# Antibody substitutions against a carboxypeptidase regulatory-like domain-containing protein

The methionine at the target's N-terminus sat where the antibody's VH and VL domains met, touching both. The target was a carboxypeptidase regulatory-like domain-containing protein from Eubacteriales, or possibly one domain of it. Nothing was measured: all structures and outcomes here came from computational prediction.

Target sequence: MAYAVIKGLVRDTSRAPVREAVVILERLVPVYNEDLQEEDFSGVYLGHTLTNRYGEFCFPVSDRTSTYRIKVFDNGHGEGRLQ

Starting Fv: VH: QVQLPESGPRLVKPSETLSLTCSVSGELVSGLLQFWTWIRQHPGKGLEWIGNIFQSGLIEYSPSLKTRLTISIDTSKNQFYLRLNSATAADTAVYYCARLSPREIYEGEYYFGMDVWGQGTTVTVSS VL: DIVMTQSPLSLPVTPGEPASISCRSSQSLLDDDGSNLLDWYLQKPGQSPQLLIYLASNRFSGVPDRFSGSGSGTYFTLKISRVEAEDVGVYYCMQSVQLPPTFGQGTKVEIK

Backbone model:
């Protein structure tokens, strides 16, 4: 089976890997914003993973035509770094 | 050495739920880029794919089984599971779990092959 | 679903002789990037299946070089240049270009 893979590396401000960070994958879906009378985007949750000891994460995806968003959250120690 | 023993009841009554566990040893089910798979083999017939799960929650089900089928993963126990509701005699088979391992074809494109299989467990659906 | 048709279904062989198994698909197995999503598995007697050839022509790690795969699109061939006793079992082709992945019926190779 063949998949495209979204992969990345999570580092802190000193460029050290962030271990066990929560990484969330969303699909961006167009929605109409009536206040702005224009198209906007909403994120549909697809899944999450934790970064490994090197700060690495991967998401295999089968739909290459969609736009994806990655959200990263540290655990309780990085609370001020939400979003 | 990676091993994938399957376990669960060998006899299931019709209309009940078929439940199996794949216990992974030698590697984590939460590995960076690997799917986990259920396959079955019917008596006198060939192989049938049931579904795949990736630890992030990406799940793919056989369309013919989808309405009765749940695949799940427990990273803390290093296991993944098969539940097939409303069992019938047609569900009698040898059930395998397998690892889908990546091999990069092109930049960002990966092939996944079933490179490690469990030994299989026979499940009979009979009164 | 894509139907995979194997021929022959039974293949008795003498050790040291070549063997050839064909696999035909009801639709093209070419992916968008030109790869054929066709794999070969061997199930030896009393064992689980094992991956033999992937992407039509690539030998999996540890597979002897007497095994070779070829073909493209809708027609594929597995060849064994000289059959050995340990090569007996049932050979399956599998497509994964579409969900659900589907297998051929199997070709039973046995020593006569």
């Amino acid at each position: 089976m063949a998949y495209a893979v979204i992969k990345g590396l999570v580092r802190d401000t000193s460029r050290a890997p962030v271990r066990e960070a929560v990484v969330i994958l969303e699909r961006l879906v167009p929605v109409y914003n009536e206040d702005l009378q224009e198209e906007d985007f909403s994120g549909v949750y697809l899944g999450h993973t934790l970064t490994n000891r090197y700060g690495e994460f991967c998401f295999p995806v089968s739909d290459r035509t969609s736009t994806y968003r990655i959200k990263v959250f540290d655990n309780g120690h990085g609370e001020g770094r939400l979003q | 050495q990676v091993q994938l023993p399957e376990s669960g009841p060998r006899l299931v009554k019709p209309s009940e739920t078929l439940s199996l566990t794949c216990s992974v040893s030698g590697e984590l089910v939460s590995g960076l880029l690997q799917f986990w798979t259920w396959i079955r083999q019917h008596p006198g017939k060939g192989l049938e794919w049931i579904g795949n799960i990736f630890q992030s929650g990406l799940i793919e089900y056989s369309p013919s089984l989808k309405t009765r089928l749940t695949i799940s993963i427990d990273t803390s126990k290093n296991q993944f599971y098969l539940r097939l509701n409303s069992a019938t005699a047609a569900d009698t088979a040898v059930y395998y779990c397998a690892r889908l391992s990546p091999r990069e074809i092109y930049e960002g494109e990966y092939y996944f092959g079933m490179d490690v299989w469990g030994q299989g467990t026979t499940v009979t659906v009979s009164s | 679903d894509i139907v995979m048709t194997q021929s022959p279904l039974s293949l008795p062989v003498t050790p040291g002789e070549p063997a050839s198994i064909s696999c035909r698909s009801s639709q093209s197995l070419l992916d968008d990037d030109g790869s054929n999503l066709l794999d070969w598995y061997l199930q030896k007697p009393g064992q689980s299946p094992q991956l033999l050839i992937y992407l039509a022509s690539n030998r999996f790690s540890g597979v002897p070089d007497r095994f070779s795969g070829s073909g493209s699109g809708t027609y594929f061939t597995l060849k064994i240049s000289r059959v050995e006793a340990e090569d007996v079992g049932v050979y399956y082709c599998m497509q994964s270009v579409q969900l659900p992945p589907t297998f051929g019926q199997g070709t039973k190779v046995e020593i006569k």

Numbering is sequential along each chain and follows no antibody scheme. In the starting model, VH CDR-H3 formed backbone hydrogen bonds with target Met1, Tyr3 and Val5, while CDR-H1 and CDR-H2 covered the strands around target His48 and Pro60. Each mutant was made from, and compared with, the best design so far, called the working design.

## Glutamine in place of VH Glu109

VH Glu109 lay against target Arg64 and formed a salt bridge with it. With glutamine there, predicted binding was about the same, and the starting design stayed. The neutral amide only grazed target Tyr3, Ala4 and Arg64, which suggested that the salt bridge had contributed little.

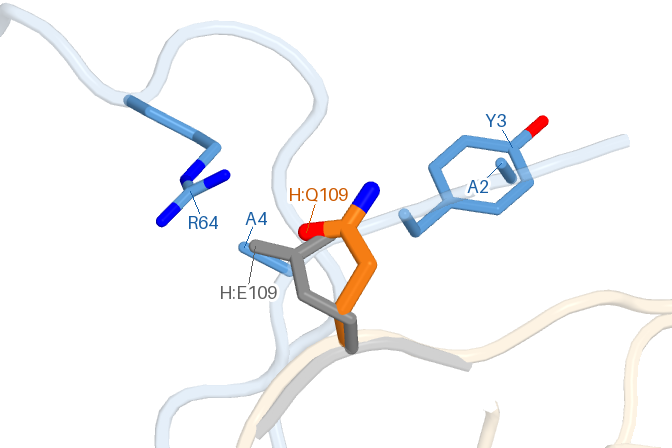
Glutamine (orange) in place of VH Glu109 (gray), with target Ala2, Tyr3, Ala4 and Arg64 in blue. Only one of the repeated predictions is pictured each time, with dashes for its possible hydrogen bonds; the description keeps to bonds found in a majority of the models.

## Tryptophan in place of VH Leu32

In CDR-H1, VH Leu32 rested on target Glu56, Phe57 and Cys58. The tryptophan mutant was predicted to bind about equally well and was set aside. The indole kept those contacts and reached target Lys7, but VH Leu33 lost touch with target Pro60, perhaps cancelling any gain.

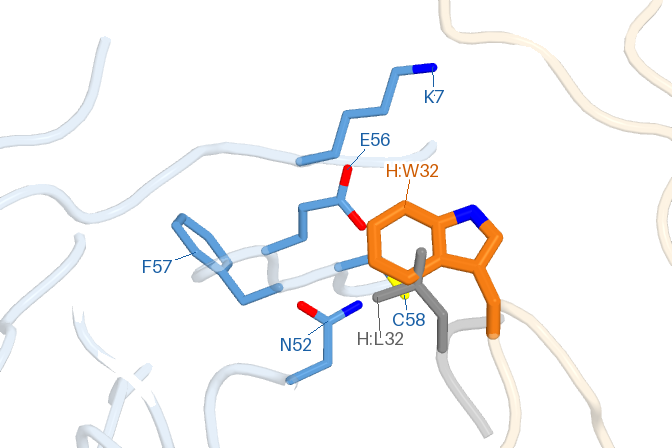
Tryptophan in place of VH Leu32, beside target Lys7, Asn52, Glu56, Phe57 and Cys58.

## Aspartate in place of VH Gly108 and tyrosine in place of VH Glu109

This mutant changed two CDR-H3 neighbours: VH Gly108, hydrogen-bonded backbone to backbone with target Val5, and VH Glu109, the partner of target Arg64. It was predicted to bind better and became the working design.

The aspartate kept the backbone bond, while the tyrosine lay across target Ala2, Tyr3, Ala4 and Arg64. Target Tyr3 gained a hydrogen bond with VH Asn52 and contact with VH Leu58, and target Met1 met VH Leu100, although VL Leu37 left target Ala2. A broad ring covering the strand may have helped, but neither substitution was tried alone, so the credit belonged to the pair.

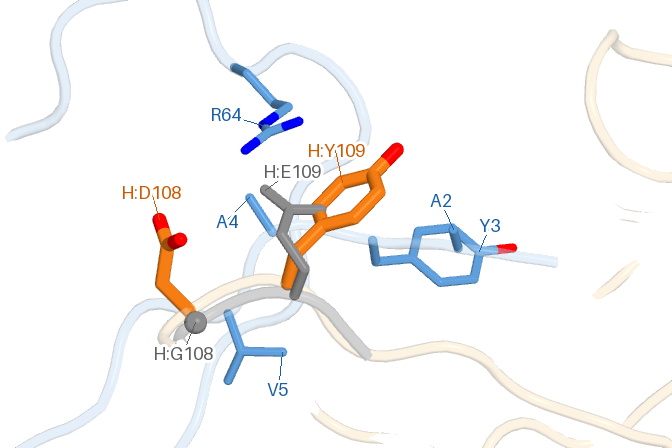
Aspartate in place of VH Gly108 and tyrosine in place of VH Glu109, with target Ala2 to Val5 and Arg64.

## Isoleucine in place of VH Phe112

VH Phe112 bonded to the backbone of target Met1 and set its ring against target Tyr3. With isoleucine, the antibody was predicted to bind far worse, so phenylalanine stayed. The complex could not be modelled reliably enough to read new contacts. Possibly the shorter, branched side chain could not replace the aromatic packing that supported this end of the paired strands.

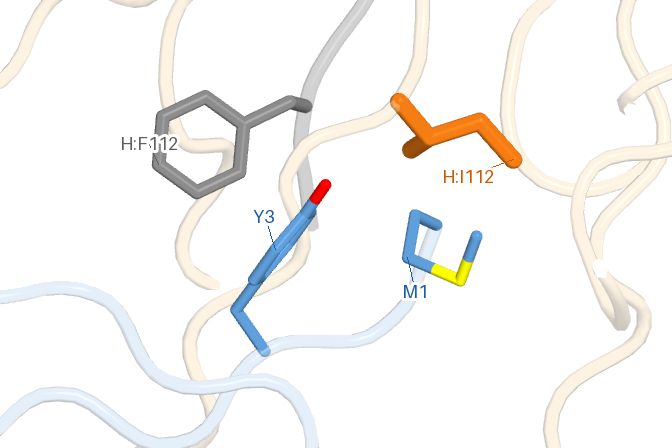
Isoleucine in place of VH Phe112, with target Met1 and Tyr3.

## Tyrosine in place of VH Glu60

VH Glu60 touched target Tyr3 and hydrogen-bonded to it. Tyrosine left predicted binding essentially unchanged and was not kept. It contacted target Tyr3 and Ser62 and bonded to the backbone of target Pro60 and Ser62. Meanwhile VH Leu58 traded target Tyr3 for target Leu25, Leu46 and Phe59, a rearrangement that apparently brought no net benefit.

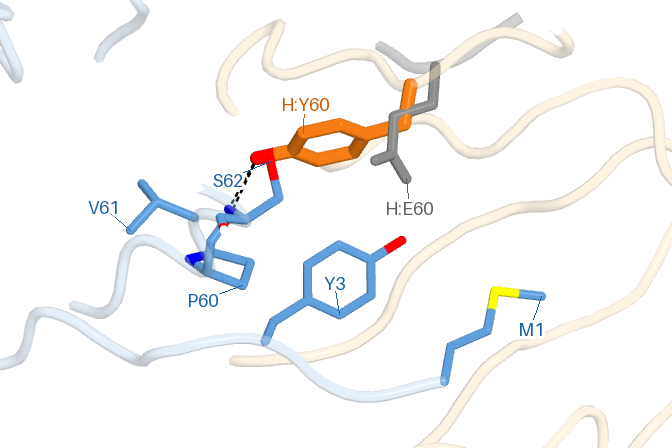
Tyrosine in place of VH Glu60, near target Tyr3, Pro60, Val61 and Ser62.

## Tryptophan in place of VH Tyr111

VH Tyr111 leaned on target Ala2. The tryptophan mutant was predicted to bind neither better nor worse, and the working design stood. The larger ring only brushed target Met1 and Ala2. New interactions elsewhere, including a salt bridge from VH Asp108 to target Lys7, may have balanced contacts lost at target Met1 and Tyr3.

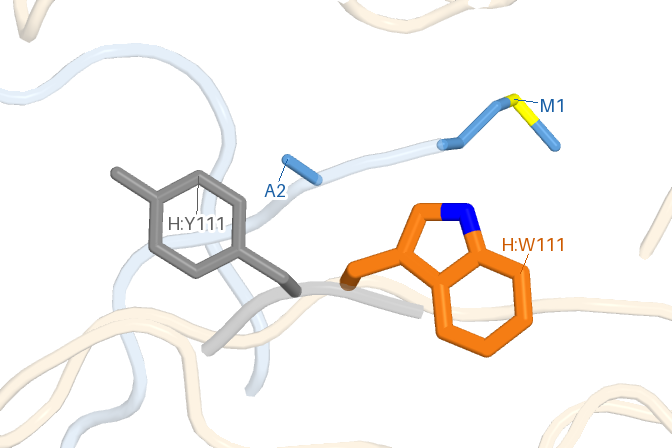
Tryptophan in place of VH Tyr111, beside target Met1 and Ala2.

## Threonine in place of VH Ser56

In CDR-H2, VH Ser56 shared a backbone hydrogen bond with target His48 and touched target Phe59. Threonine gave a mutant predicted to bind better, which was carried forward. It preserved both interactions and added packing against target His48 and Thr49. The extra methyl group probably filled a small gap, and threonine's preference for extended backbones may have steadied the pairing.

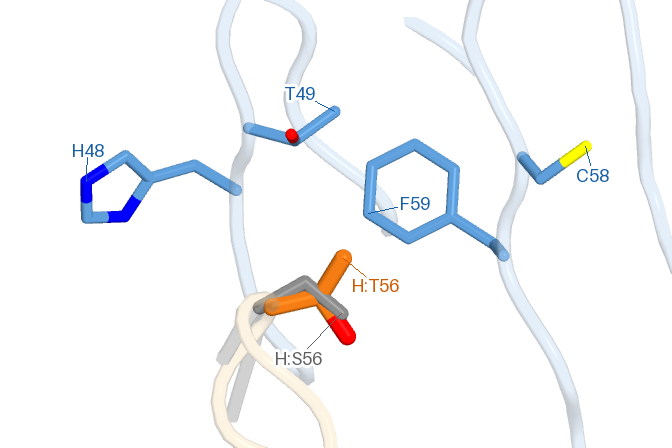
Threonine in place of VH Ser56, with target His48, Thr49, Cys58 and Phe59.

## Isoleucine in place of VH Asn52

VH Asn52 hydrogen-bonded to target Tyr3. Predicted binding hardly moved with isoleucine, so asparagine remained. The new side chain nestled against target Met1 and Tyr3, and this nonpolar contact seemed to make up for the missing bond.

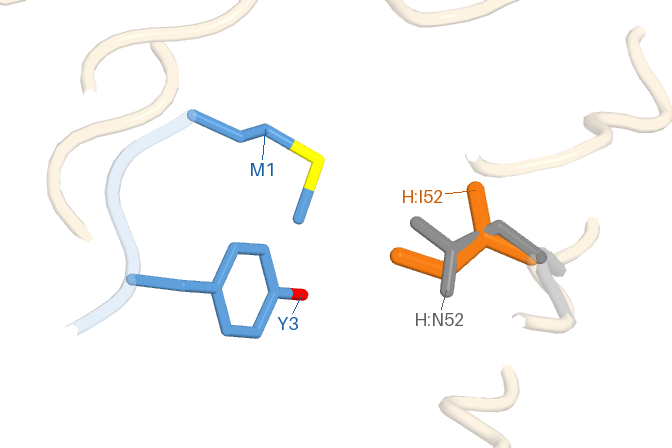
Isoleucine in place of VH Asn52, next to target Met1 and Tyr3.

## Valine in place of VL Pro101

VL Pro101, in CDR-L3, bordered target Met1. The valine mutant was predicted to bind much as before and was not adopted. Valine touched the same methionine, as VH Asn52 now did too. Either small nonpolar residue appeared adequate here.

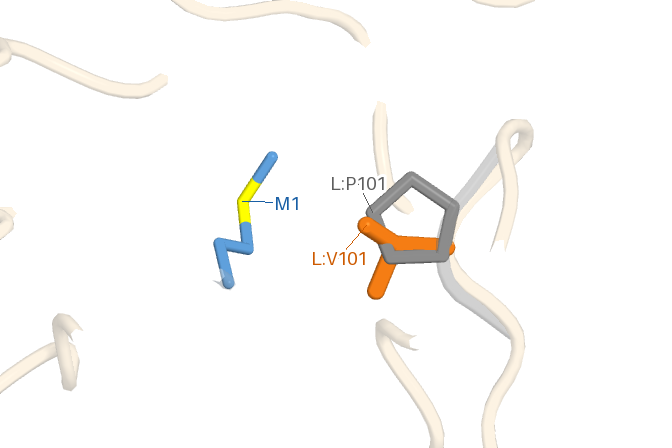
Valine in place of VL Pro101, beside target Met1.

## Phenylalanine in place of VH Leu100

VH Leu100 also lined the space around target Met1. With phenylalanine, the antibody was predicted to bind worse, and leucine was retained. The ring still met the methionine, now joined by VL Leu99. However, VH Asn52 lost its bond to target Tyr3, and VH Leu33 shifted from target Cys58 to Pro60. The added bulk may have nudged the target out of its earlier fit.

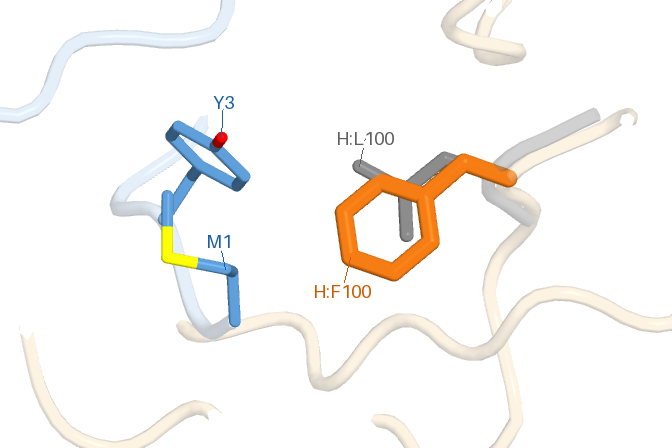
Phenylalanine in place of VH Leu100, with target Met1 and Tyr3.

## Arginine in place of VH Tyr111

Arginine put a positive charge where VH Tyr111 had contacted target Ala2. It made no appreciable difference to predicted binding and was dropped. Like tryptophan, it merely skimmed target Met1 and Ala2, suggesting that this side chain carried little of the interface.

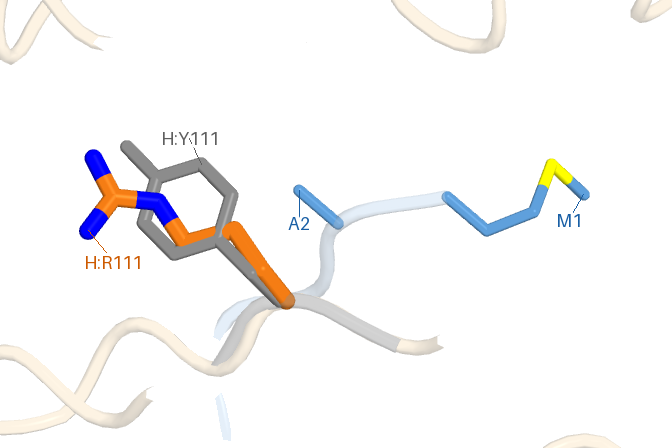
Arginine in place of VH Tyr111, near target Met1 and Ala2.

## Phenylalanine in place of VH Leu58

In the working design, VH Leu58 sat against target Pro60. The phenylalanine mutant, predicted to bind better, became the new working design. Its ring spanned target Tyr3, Pro60, Val61 and Ser62, and VH Asn52 gained contact with target Met1. Aromatic rings often stack well on proline, and this one probably also benefited from reaching the adjoining loop.

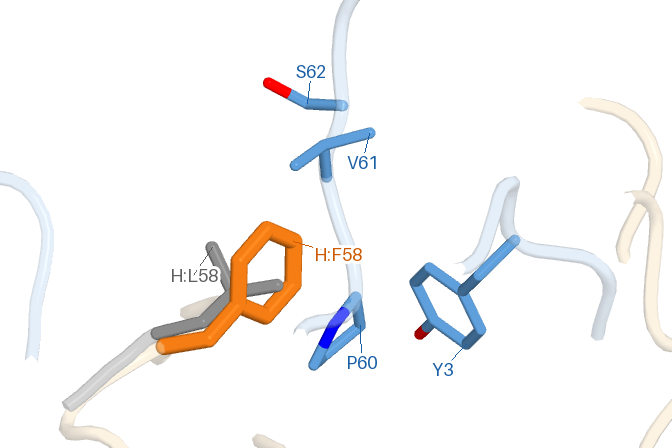
Phenylalanine in place of VH Leu58, with target Tyr3, Pro60, Val61 and Ser62.

## Proline in place of VH Phe58

Proline replaced the VH Phe58 ring that covered target Tyr3 and Pro60 to Ser62. This mutant was predicted to bind far worse and was discarded. Proline made no consistent contact with the target. VH Thr56 also lost target Phe59, and VH Asp108 lost a salt bridge it had by then formed with target Arg64. Besides removing the aromatic surface, proline may have distorted CDR-H2 through its constrained backbone.

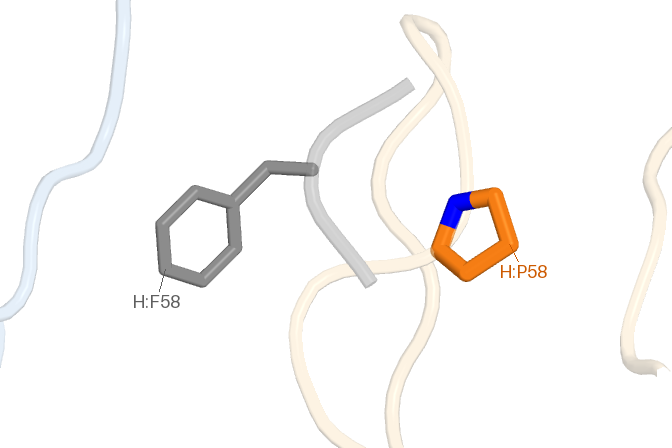
Proline in place of VH Phe58, with the previous binder overlaid on the new pose and no target residue near enough to draw.

## Asparagine in place of VH Leu33 and tyrosine in place of VH Phe35

VH Leu33 contacted target Val5 and Cys58, and VH Phe35 contacted target Tyr3 and Pro60. Carrying asparagine and tyrosine respectively, the double mutant was predicted to bind far worse and was not kept.

Both new residues retained their neighbours, but VH Thr56 lost its backbone bond and packing with target His48, and VH Asn52 lost its bond to target Tyr3. Contacts gained at target Lys7 and Ala2 did not compensate. Polar groups probably fitted poorly on this largely nonpolar patch, though the mutant could not separate the two effects.

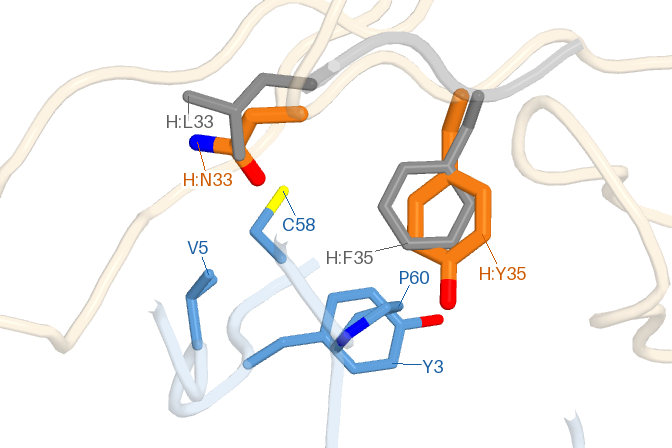
Asparagine in place of VH Leu33 and tyrosine in place of VH Phe35, with target Tyr3, Val5, Cys58 and Pro60.

## Tyrosine in place of VH Phe35

This substitution added only a hydroxyl to VH Phe35, the ring adjoining target Tyr3 and Pro60. Predicted binding was again far worse, and the working design stood. Tyrosine touched the same residues, but VH Thr56 no longer packed against target His48, and VH Asp108 lost its salt bridge to target Arg64. The hydroxyl may have lacked room or a bonding partner. It sufficed for a large predicted loss, leaving the effect of VH Asn33 unknown.

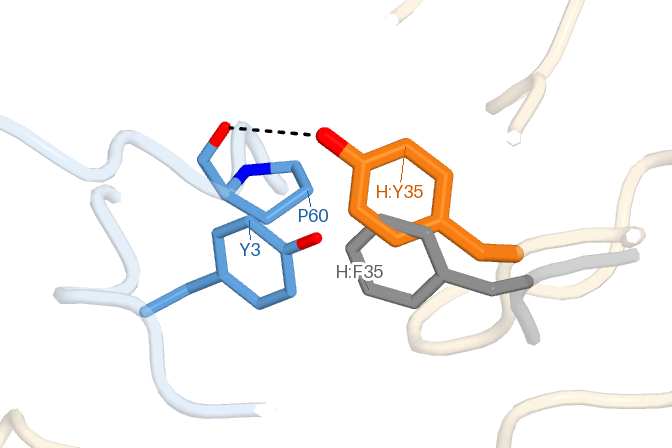
Tyrosine in place of VH Phe35, beside target Tyr3 and Pro60.

## The final design

The best design carried four VH substitutions: threonine in place of Ser56, phenylalanine in place of Leu58, aspartate in place of Gly108 and tyrosine in place of Glu109. It was predicted to bind far better than the starting antibody, with a confidently modelled interface.

Final Fv: VH: QVQLPESGPRLVKPSETLSLTCSVSGELVSGLLQFWTWIRQHPGKGLEWIGNIFQTGFIEYSPSLKTRLTISIDTSKNQFYLRLNSATAADTAVYYCARLSPREIYEDYYYFGMDVWGQGTTVTVSS VL: DIVMTQSPLSLPVTPGEPASISCRSSQSLLDDDGSNLLDWYLQKPGQSPQLLIYLASNRFSGVPDRFSGSGSGTYFTLKISRVEAEDVGVYYCMQSVQLPPTFGQGTKVEIK

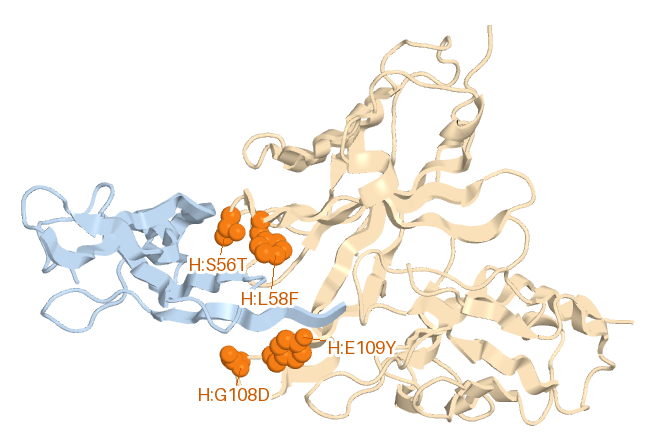
The final complex, with the target in pale blue, the binder in pale orange and the substituted side chains as orange spheres.

## What this target wanted from a binder

The predictions favored backbone pairing in two places: CDR-H3 along target Met1, Tyr3 and Val5, and CDR-H2 at target His48, where threonine outperformed serine at VH position 56. They also favored aromatic packing around target Tyr3 and Pro60, supplied by phenylalanines at VH positions 35, 58 and 112. VH Asp108 and Tyr109 helped as a pair beside the N-terminal strand and target Arg64. Next to target Met1, leucine suited VH position 100 better than a ring.

The substitutions tried at VH positions 32, 52, 60 and 111 and VL position 101 changed predicted binding little, even when they added contacts. The changes the predictions warned against were a hydroxyl on VH Phe35, proline at VH position 58, phenylalanine at VH position 100 and isoleucine at VH position 112.